Client: How does a small protein grip a surface that is part charged, part greasy? This one sets two neighbouring arginines beside a threonine-lined edge, with an exposed tryptophan on a loop and a helix offering methionine, glutamate and another arginine.

Consultant: It has to match each patch with its own chemistry: acids for the arginines, polar groups for the threonines, flat or greasy side chains for the tryptophan and methionine. The target is a GIY-YIG domain-containing protein from a viral metagenome, and the binder is a 75-residue minibinder. Structures and outcomes here are all computed, none measured: they reflect how a model judges the interface.

Client: These are the two sequences, numbered along each chain.
Target: MVCSKCKQPGHNVTSCNMVSPMTEPTYVPPEKKENTYYCYFLGQHNNWNGQTYNGYTTNLKRRLRQHNGEIKGGAWATTAKDNGSWSFIAVLTSSSWQSISRAMACEWNCRYPTRKKPRPKIYAGSEGRINSLSEIFTHIKDDVRLYIHPEFYDQSVNLNLPSHVTLCTNLDELSNK
Starting binder: MSLVDFLKEYGDQFDDDEIEEMYDSAVFVQEEIFEGRDGNSDSRRVRRYAKAKWGKKLEKLGYRFDENFNLVRIQ

This is the structural model for those sequences.
Amino acid sequence: MVCSKCKQPGHNVTSCNMVSPMTEPTYVPPEKKENTYYCYFLGQHNNWNGQTYNGYTTNLKRRLRQHNGEIKGGAWATTAKDNGSWSFIAVLTSSSWQSISRAMACEWNCRYPTRKKPRPKIYAGSEGRINSLSEIFTHIKDDVRLYIHPEFYDQSVNLNLPSHVTLCTNLDELSNK
Amino acid sequence: MSLVDFLKEYGDQFDDDEIEEMYDSAVFVQEEIFEGRDGNSDSRRVRRYAKAKWGKKLEKLGYRFDENFNLVRIQ
Repeated sequence: MVCSKCKQPGHNVTSCNMVSPMTEPTYVPPEKKENTYYCYFLGQHNNWNGQTYNGYTTNLKRRLRQHNGEIKGGAWATTAKDNGSWSFIAVLTSSSWQSISRAMACEWNCRYPTRKKPRPKIYAGSEGRINSLSEIFTHIKDDVRLYIHPEFYDQSVNLNLPSHVTLCTNLDELSNK
Repeated sequence: MSLVDFLKEYGDQFDDDEIEEMYDSAVFVQEEIFEGRDGNSDSRRVRRYAKAKWGKKLEKLGYRFDENFNLVRIQ
């Protein structure tokens, strides 16, 4: 009779004490827990001229699924009105965003490009939200990576982005994190 | 205290998706107040949902939401 776990004769699996003596714990300092903060813009891929949404997240993939009603936790403005059509049209991130309050302040400025309510109607819809980035970056001075949905990439060339903004085109790869 | 200030101090006691949901709920209600639409059924549903979901946890920390989604101390 051999132990089905360790394949040694003389005991069964319930009495096996084969703990590897070579599992001496190697102390590895805990890695710093770092969250990357994202400010994002949603448009509706079935109607780019329709309603948009701005938000903040630490996980783009989960958040998009929430907004599209695939999992719990979407926003009231997105899940109540048009499930299944939300797509990221732009995403901002910066390594200088070291606190949740900084990321939320930047999200507010994305929501209100002029830093005043209400948002001008010329900035409505997905095209309008992309166009608003020019004014947003007169206020957000952090070194920002800006990811643009392919539908709006040609439009983004006309934004006159300042030197602290790096334009990136791999939004799909980013949003799978 | 604003939700942003509250989360700066207490955010490590909430999951990331809770923080995001709380923030979106606060933004929704505060925008409805600014637009003069705060009597609608969606604003009432959001407040009821937030009280049901986070009310006990916030009370253990000594806080509750006011009508503007700010955090106020429980007396």

Client: The first candidate puts tyrosine in place of Glu20, on the binder's second helix. Binding after that mutation: up, down or flat?

Consultant: Down, and by a large margin in the prediction. In the starting design, Glu20 forms salt bridges with the target's Arg62 and Arg63, hydrogen-bonds to Thr57 and to the backbone of Thr58, and lies against Tyr56. The model finds no reliable placement for the tyrosine variant, so its new contacts can't be described. A likely reason for the drop is that tyrosine has no negative charge to offer two arginines. The starting design remains the running best.

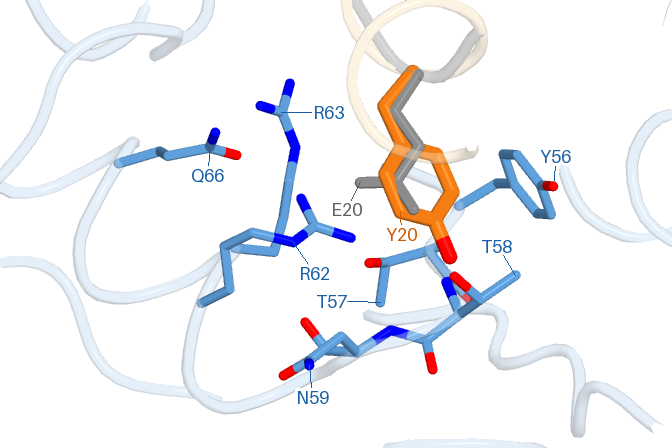
Tyrosine (orange) in place of the binder's Glu20 (gray), laid onto the earlier pose, with target residues including Thr57, Arg62 and Arg63 in blue. Only one of the repeated predictions is pictured each time, with dashes for its possible hydrogen bonds; the text follows the consensus of the predictions, so the two can differ.

Client: The next candidate carries two mutations: phenylalanine in place of Val4, on the first helix, and asparagine in place of Asp16, on the second. Do they improve complementarity with the target?

Consultant: No, predicted binding worsens. Val4 rests against Ser101 and Met104 on a target helix, while Asp16 only grazes Asn35 and Thr58. The variant has no dependable modelled pose, so neither new side chain can be followed. Phenylalanine may simply be too bulky for valine's place, but the two mutations came together and the blame can't be divided. The starting design stays.

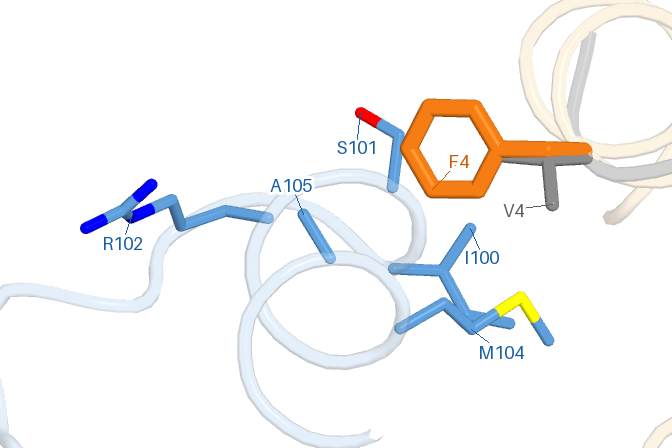
Phenylalanine in place of the binder's Val4, laid onto the earlier pose, near the target's Ser101 and Met104.

Client: Now arginine in place of Tyr23, also on the second helix. Will the target be bound less tightly?

Consultant: Yes, less tightly, according to the prediction. Tyr23 sits against the target's Met104 and Glu107 and hydrogen-bonds to Glu107. Arginine could in principle pair with that glutamate, yet the model offers no trustworthy position for it. One plausible cost is the loss of an aromatic ring beside methionine. The starting design is still the one to build on.

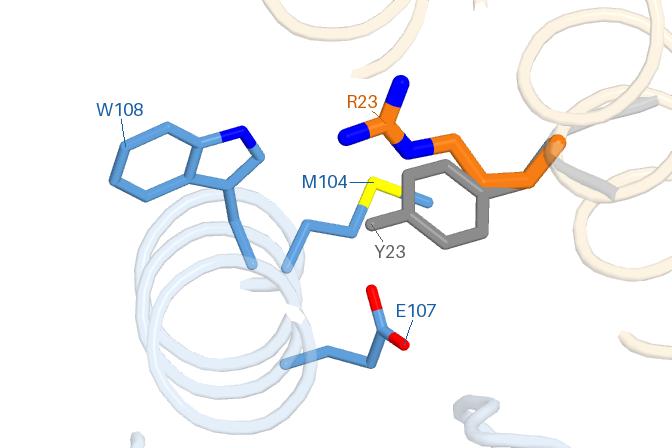
Arginine in place of the binder's Tyr23, laid onto the earlier pose, near the target's Met104 and Glu107.

Client: Next, a pair: tyrosine in place of Phe28, on the second helix, and arginine in place of Asp42, on the third. Would this be a step backward?

Consultant: No, a step forward: predicted binding improves. Phe28 lies against the target's Trp76 and Ala77; Tyr28 keeps the tryptophan contact but not the one to the alanine. Asp42 has no steady partner, whereas Arg42 reaches Ala80. Tyrosine probably suits this spot because it remains aromatic, though the gain belongs to the pair and can't be assigned to either. Both mutations carry forward in the new running best.

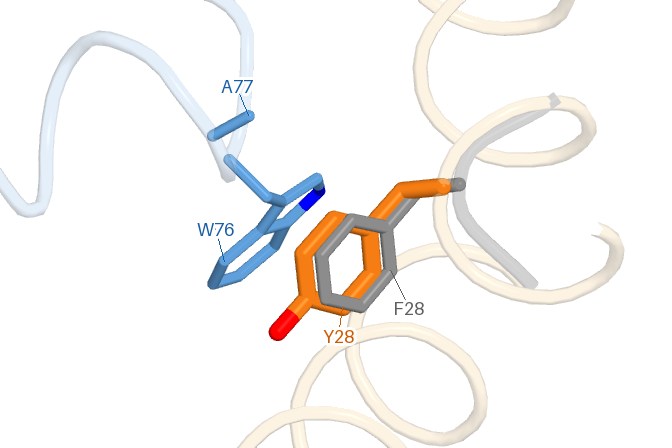
Tyrosine in place of the binder's Phe28, near the target's Trp76 and Ala77.

Client: Back to Glu20, this time with leucine in its place. Up, down or flat?

Consultant: Down, again by a large predicted margin. Leu20 still touches Tyr56 and Arg63, but the salt bridges to both arginines and the hydrogen bonds to Thr57 and Thr58 are gone. Elsewhere, Arg42 gains contact with Trp76, while Val4 loses Ser101 and Met104 and Asp16 loses a hydrogen bond to Thr58. The inference is that a greasy side chain can't replace a charged one beside arginines. The running best keeps Glu20.

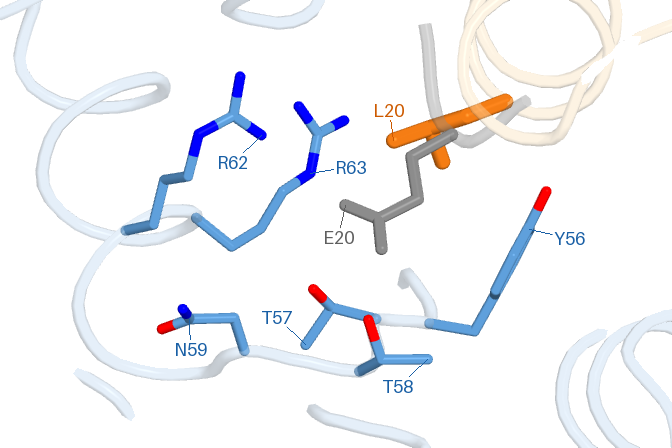
Leucine in place of the binder's Glu20, near the target's Tyr56, Thr57, Thr58, Arg62 and Arg63.

Client: What about glutamate in place of Val27, which faces the target's Arg111? Does it improve complementarity?

Consultant: No, predicted binding worsens, and badly. On paper the contacts look richer: Val27 only packs against Arg111, whereas Glu27 does that and adds a salt bridge, and Ile19 picks up Tyr56. So the contacts don't explain the result. Burying a charge where a greasy side chain sat may cost more than the new pairing returns, but that is a guess. The running best keeps valine.

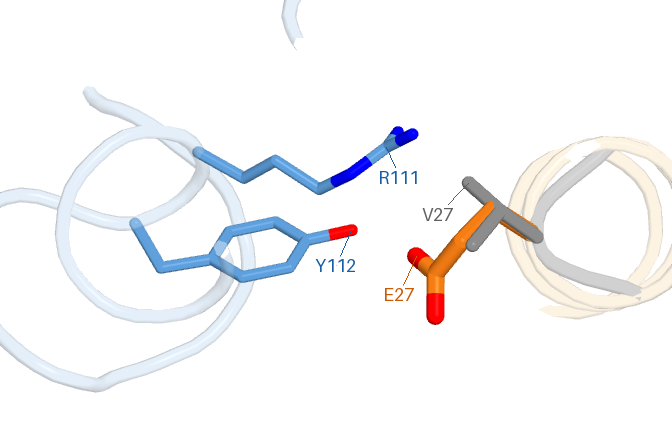
Glutamate in place of the binder's Val27, near the target's Arg111 and Tyr112.

Client: A candidate with four mutations now: leucine in place of Val4, alanine in place of Glu21, tyrosine in place of Ser25 and alanine in place of Val27. Is the target bound less tightly?

Consultant: Yes, much less tightly, the model predicts. Before the change, Val4 touches Ser101 and Met104, Ser25 hydrogen-bonds to Trp76, Val27 covers Arg111, and Glu21 has no steady target contact. The variant can't be placed with confidence, so what replaces those contacts is unknown. Trimming valine to alanine leaves less surface to cover Arg111, which may contribute, but nothing here separates the four. The running best is unchanged.

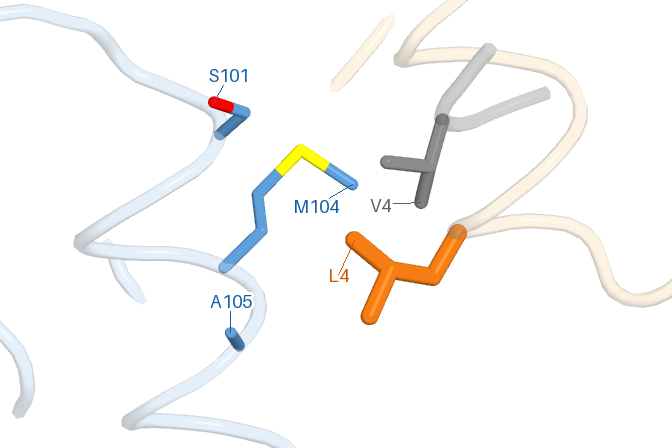
Leucine in place of the binder's Val4, near the target's Ser101 and Met104.

Client: Glu20 once more, with arginine in its place. Would that be a step backward?

Consultant: Yes, predicted binding falls a long way. Arg20 hydrogen-bonds to the backbone of Tyr56 and lies along Arg63, but that puts two positive charges close together where Glu20 had salt bridges. Val4 also loses Ser101, and Asp16 loses Thr58, although Ile19 gains Met104 and Arg42 gains Trp76. Repulsion between like charges is the natural suspect. Glu20 stays in the running best.

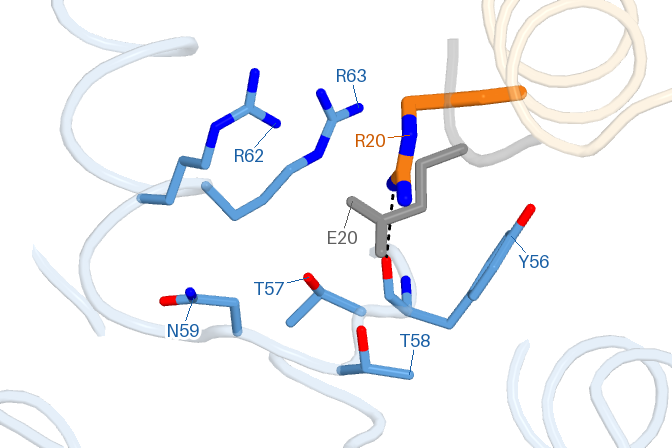
Arginine in place of the binder's Glu20, near the target's Tyr56, Arg62 and Arg63.

Client: Then methionine in place of Glu20, together with glutamine in place of Lys8 on the first helix. Up, down or flat?

Consultant: Down in the prediction, though not as steeply as with leucine or arginine at 20. Met20 covers Tyr56, Thr57 and Arg63 but makes none of glutamate's salt bridges or hydrogen bonds. Gln8 hardly reaches Ser101, which Lys8 had packed against. Arg42 gains Trp76, while Asp16 loses Thr58 and Glu31 loses its salt bridge with Arg111. Missing charge at 20 probably matters, but the mutation at 8 shares the result. The running best stands.

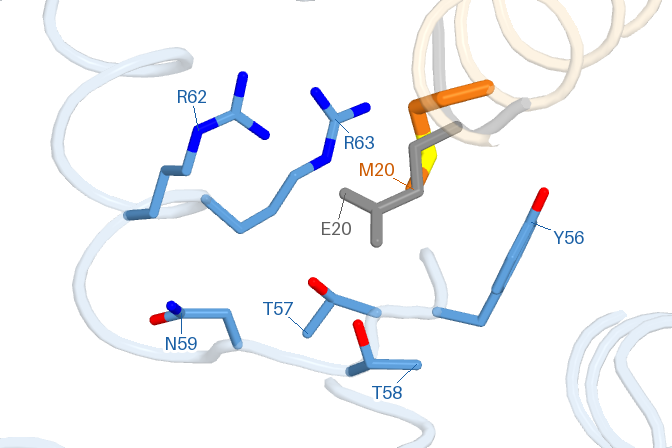
Methionine in place of the binder's Glu20, near the target's Tyr56, Thr57, Arg62 and Arg63.

Client: Another set of four: leucine in place of Lys8, glutamate in place of Asp17, methionine in place of Glu31 and phenylalanine in place of Arg42. Does complementarity improve?

Consultant: No, binding is predicted to be far worse. Glu31 is the obvious loss, with its salt bridge to Arg111 and hydrogen bond to Tyr112. Lys8 packs on Ser101, Arg42 on Ala80, and Asp17 only skims Arg62 and Gln66. With no reliable pose for the variant, the new contacts are unknown. Methionine can't form a salt bridge, a reasonable partial explanation, but all four changes are entangled. None is kept.

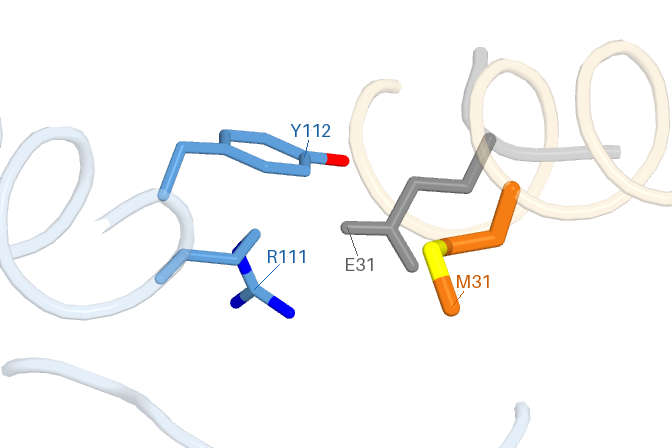
Methionine in place of the binder's Glu31, near the target's Arg111 and Tyr112.

Client: And asparagine in place of Gln13, histidine in place of Tyr23, threonine in place of Ser25 and isoleucine in place of Arg44. Will the target be bound less tightly?

Consultant: No, more tightly, by prediction. His23 keeps Tyr23's packing on Tyr56, Met104 and Glu107, though not its hydrogen bond to Glu107. Thr25 keeps the hydrogen bond to Trp76 and adds packing. Positions 13 and 44 touch nothing steadily, before or after. Elsewhere, Asp17 gains a salt bridge with Arg62 and Glu20 a hydrogen bond to Thr58, while Val4 loses Ser101 and Asp16 loses Thr58. Threonine's extra methyl group may help against the tryptophan, but the credit is shared. All four mutations join the running best.

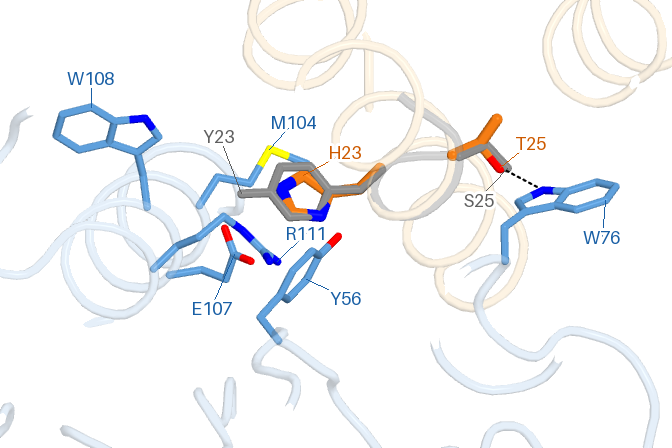
Histidine in place of the binder's Tyr23 and threonine in place of Ser25, near the target's Met104, Glu107 and Trp76.

Client: From there, serine in place of Lys8 and arginine in place of Tyr49, on the third helix. A step backward?

Consultant: Yes, a large one in the prediction. Lys8 now packs on both Ser101 and Met104; Ser8 just brushes Ser101. Arg49 still lies against Trp76, as Tyr49 did. Leu7 loses Met104 and Thr25 loses its packing on Trp76, while Asp16 regains a hydrogen bond to Thr58. Serine is probably too short to cover what lysine covered, but the change at 49 may matter as well. The running best keeps Lys8 and Tyr49.

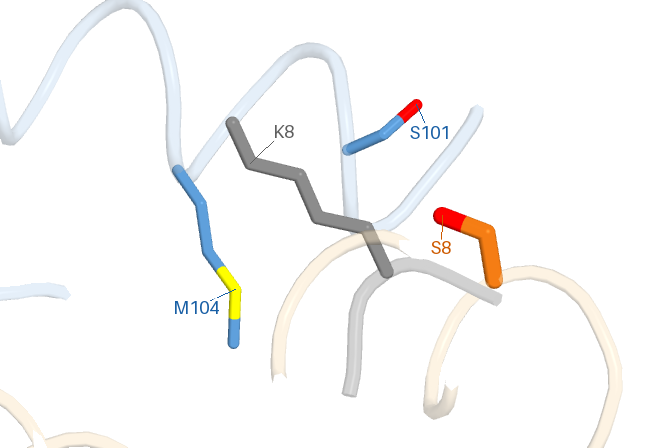
Serine in place of the binder's Lys8, near the target's Ser101 and Met104.

Client: Alanine in place of Lys60, on the third helix: up, down or flat?

Consultant: Flat, as far as the model can tell. Neither Lys60 nor Ala60 has a steady contact with the target, and no other contact shifts. A side chain away from the interface would be expected to matter little. The running best keeps its lysine.

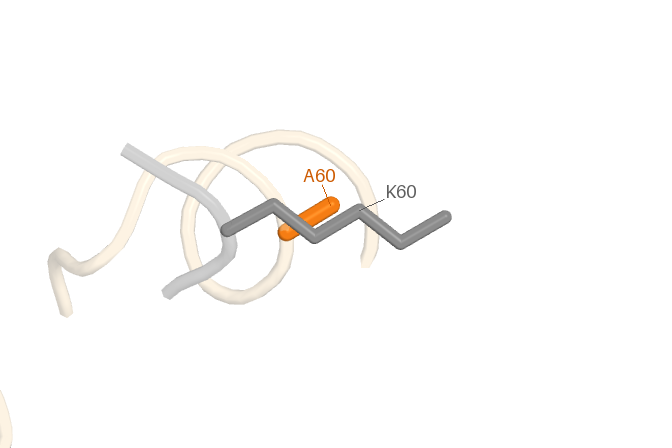
Alanine in place of the binder's Lys60, with no target residue close enough to be drawn.

Client: Four together again: arginine in place of Lys8, glutamate in place of Asp24, serine in place of Arg42 and lysine in place of Tyr49. Do they improve complementarity?

Consultant: No, predicted binding is far worse. Asp24 hydrogen-bonds to Tyr53, forms a salt bridge with Arg63 and packs on Ala75. Arg42 now hydrogen-bonds to the backbone of Trp76, Tyr49 packs on that tryptophan, and Lys8 covers Ser101 and Met104. The variant has no dependable pose. Glutamate keeps the charge of aspartate but is longer, so the fit at 24 may suffer; the other three could be equally responsible. The running best is untouched.

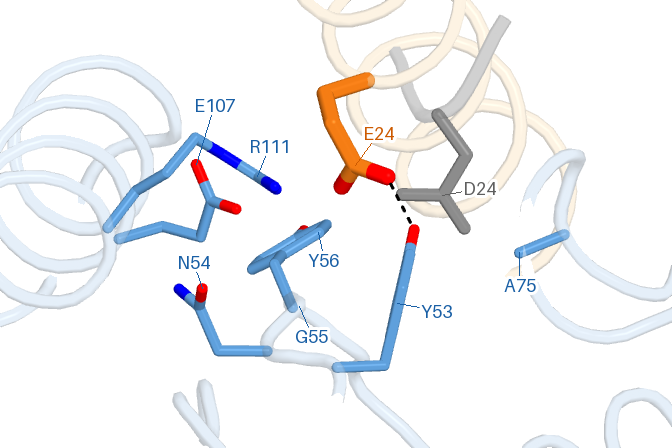
Glutamate in place of the binder's Asp24, near the target's Tyr53 and Ala75.

Client: Tyrosine in place of Asp12, on the first helix. Is the target bound less tightly?

Consultant: No, more tightly, the model predicts. Yet neither Asp12 nor Tyr12 has a steady target contact. The changes appear elsewhere: Asp16 hydrogen-bonds to Thr58, Glu20 packs on Arg63 and Glu21 on Gly73, while Thr25 loses its packing on Trp76. The mutation acted alone, so the gain is its own, but the contacts don't show how it arises. Tyr12 is carried forward.

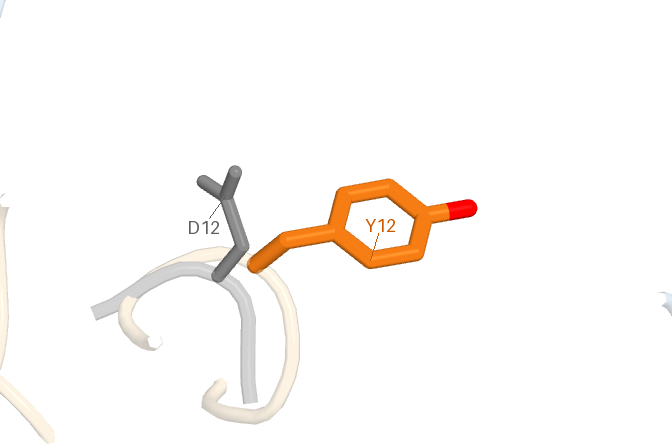
Tyrosine in place of the binder's Asp12, with no target residue close enough to be drawn.

Client: Which design comes out best overall?

Consultant: This last one, predicted to bind far better than the start. It combines Tyr12, Asn13, His23, Thr25, Tyr28, Arg42 and Ile44. Whether it truly binds is unknown.
Best design: MSLVDFLKEYGYNFDDDEIEEMHDTAVYVQEEIFEGRDGNSRSIRVRRYAKAKWGKKLEKLGYRFDENFNLVRIQ

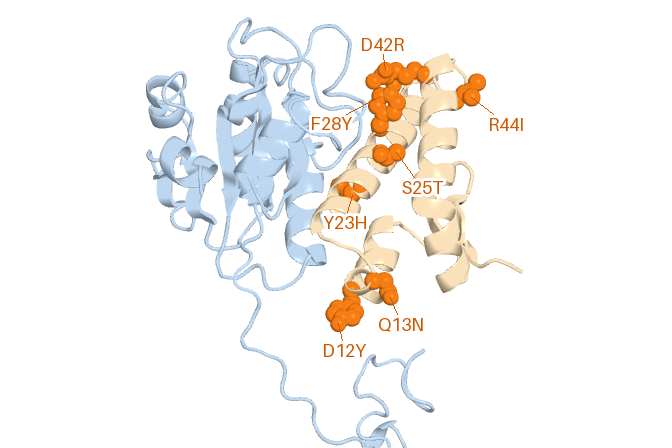
The whole final complex, target in pale blue and binder in pale orange, with side chains that differ from the start as orange spheres.

Client: So what does this target want from a binder?

Consultant: Above all, the predictions favor glutamate at 20, facing Arg62, Arg63 and the threonines. Tyrosine, leucine and arginine each fail there alone, and methionine fails alongside another mutation. Asp24 and Glu31 supply further negative charge, to Arg63 and Arg111, though their replacements were only tried in groups.

Around Trp76, the predictions favor tyrosine at 28 and 49 and arginine at 42, again on evidence from combined mutations. At 23, a ring beside Met104 and Glu107 looks right: histidine sits in an improved group, while arginine alone does worse. Val27 should stay greasy, since glutamate there loses badly despite its extra salt bridge. Val4 and Lys8 are best left alone for now, as every group that changed them did worse.

Avoid positive charge near Arg62 and Arg63, and don't count contacts as proof: Glu27 gains one and loses ground, while Tyr12 touches nothing on the target and still helps.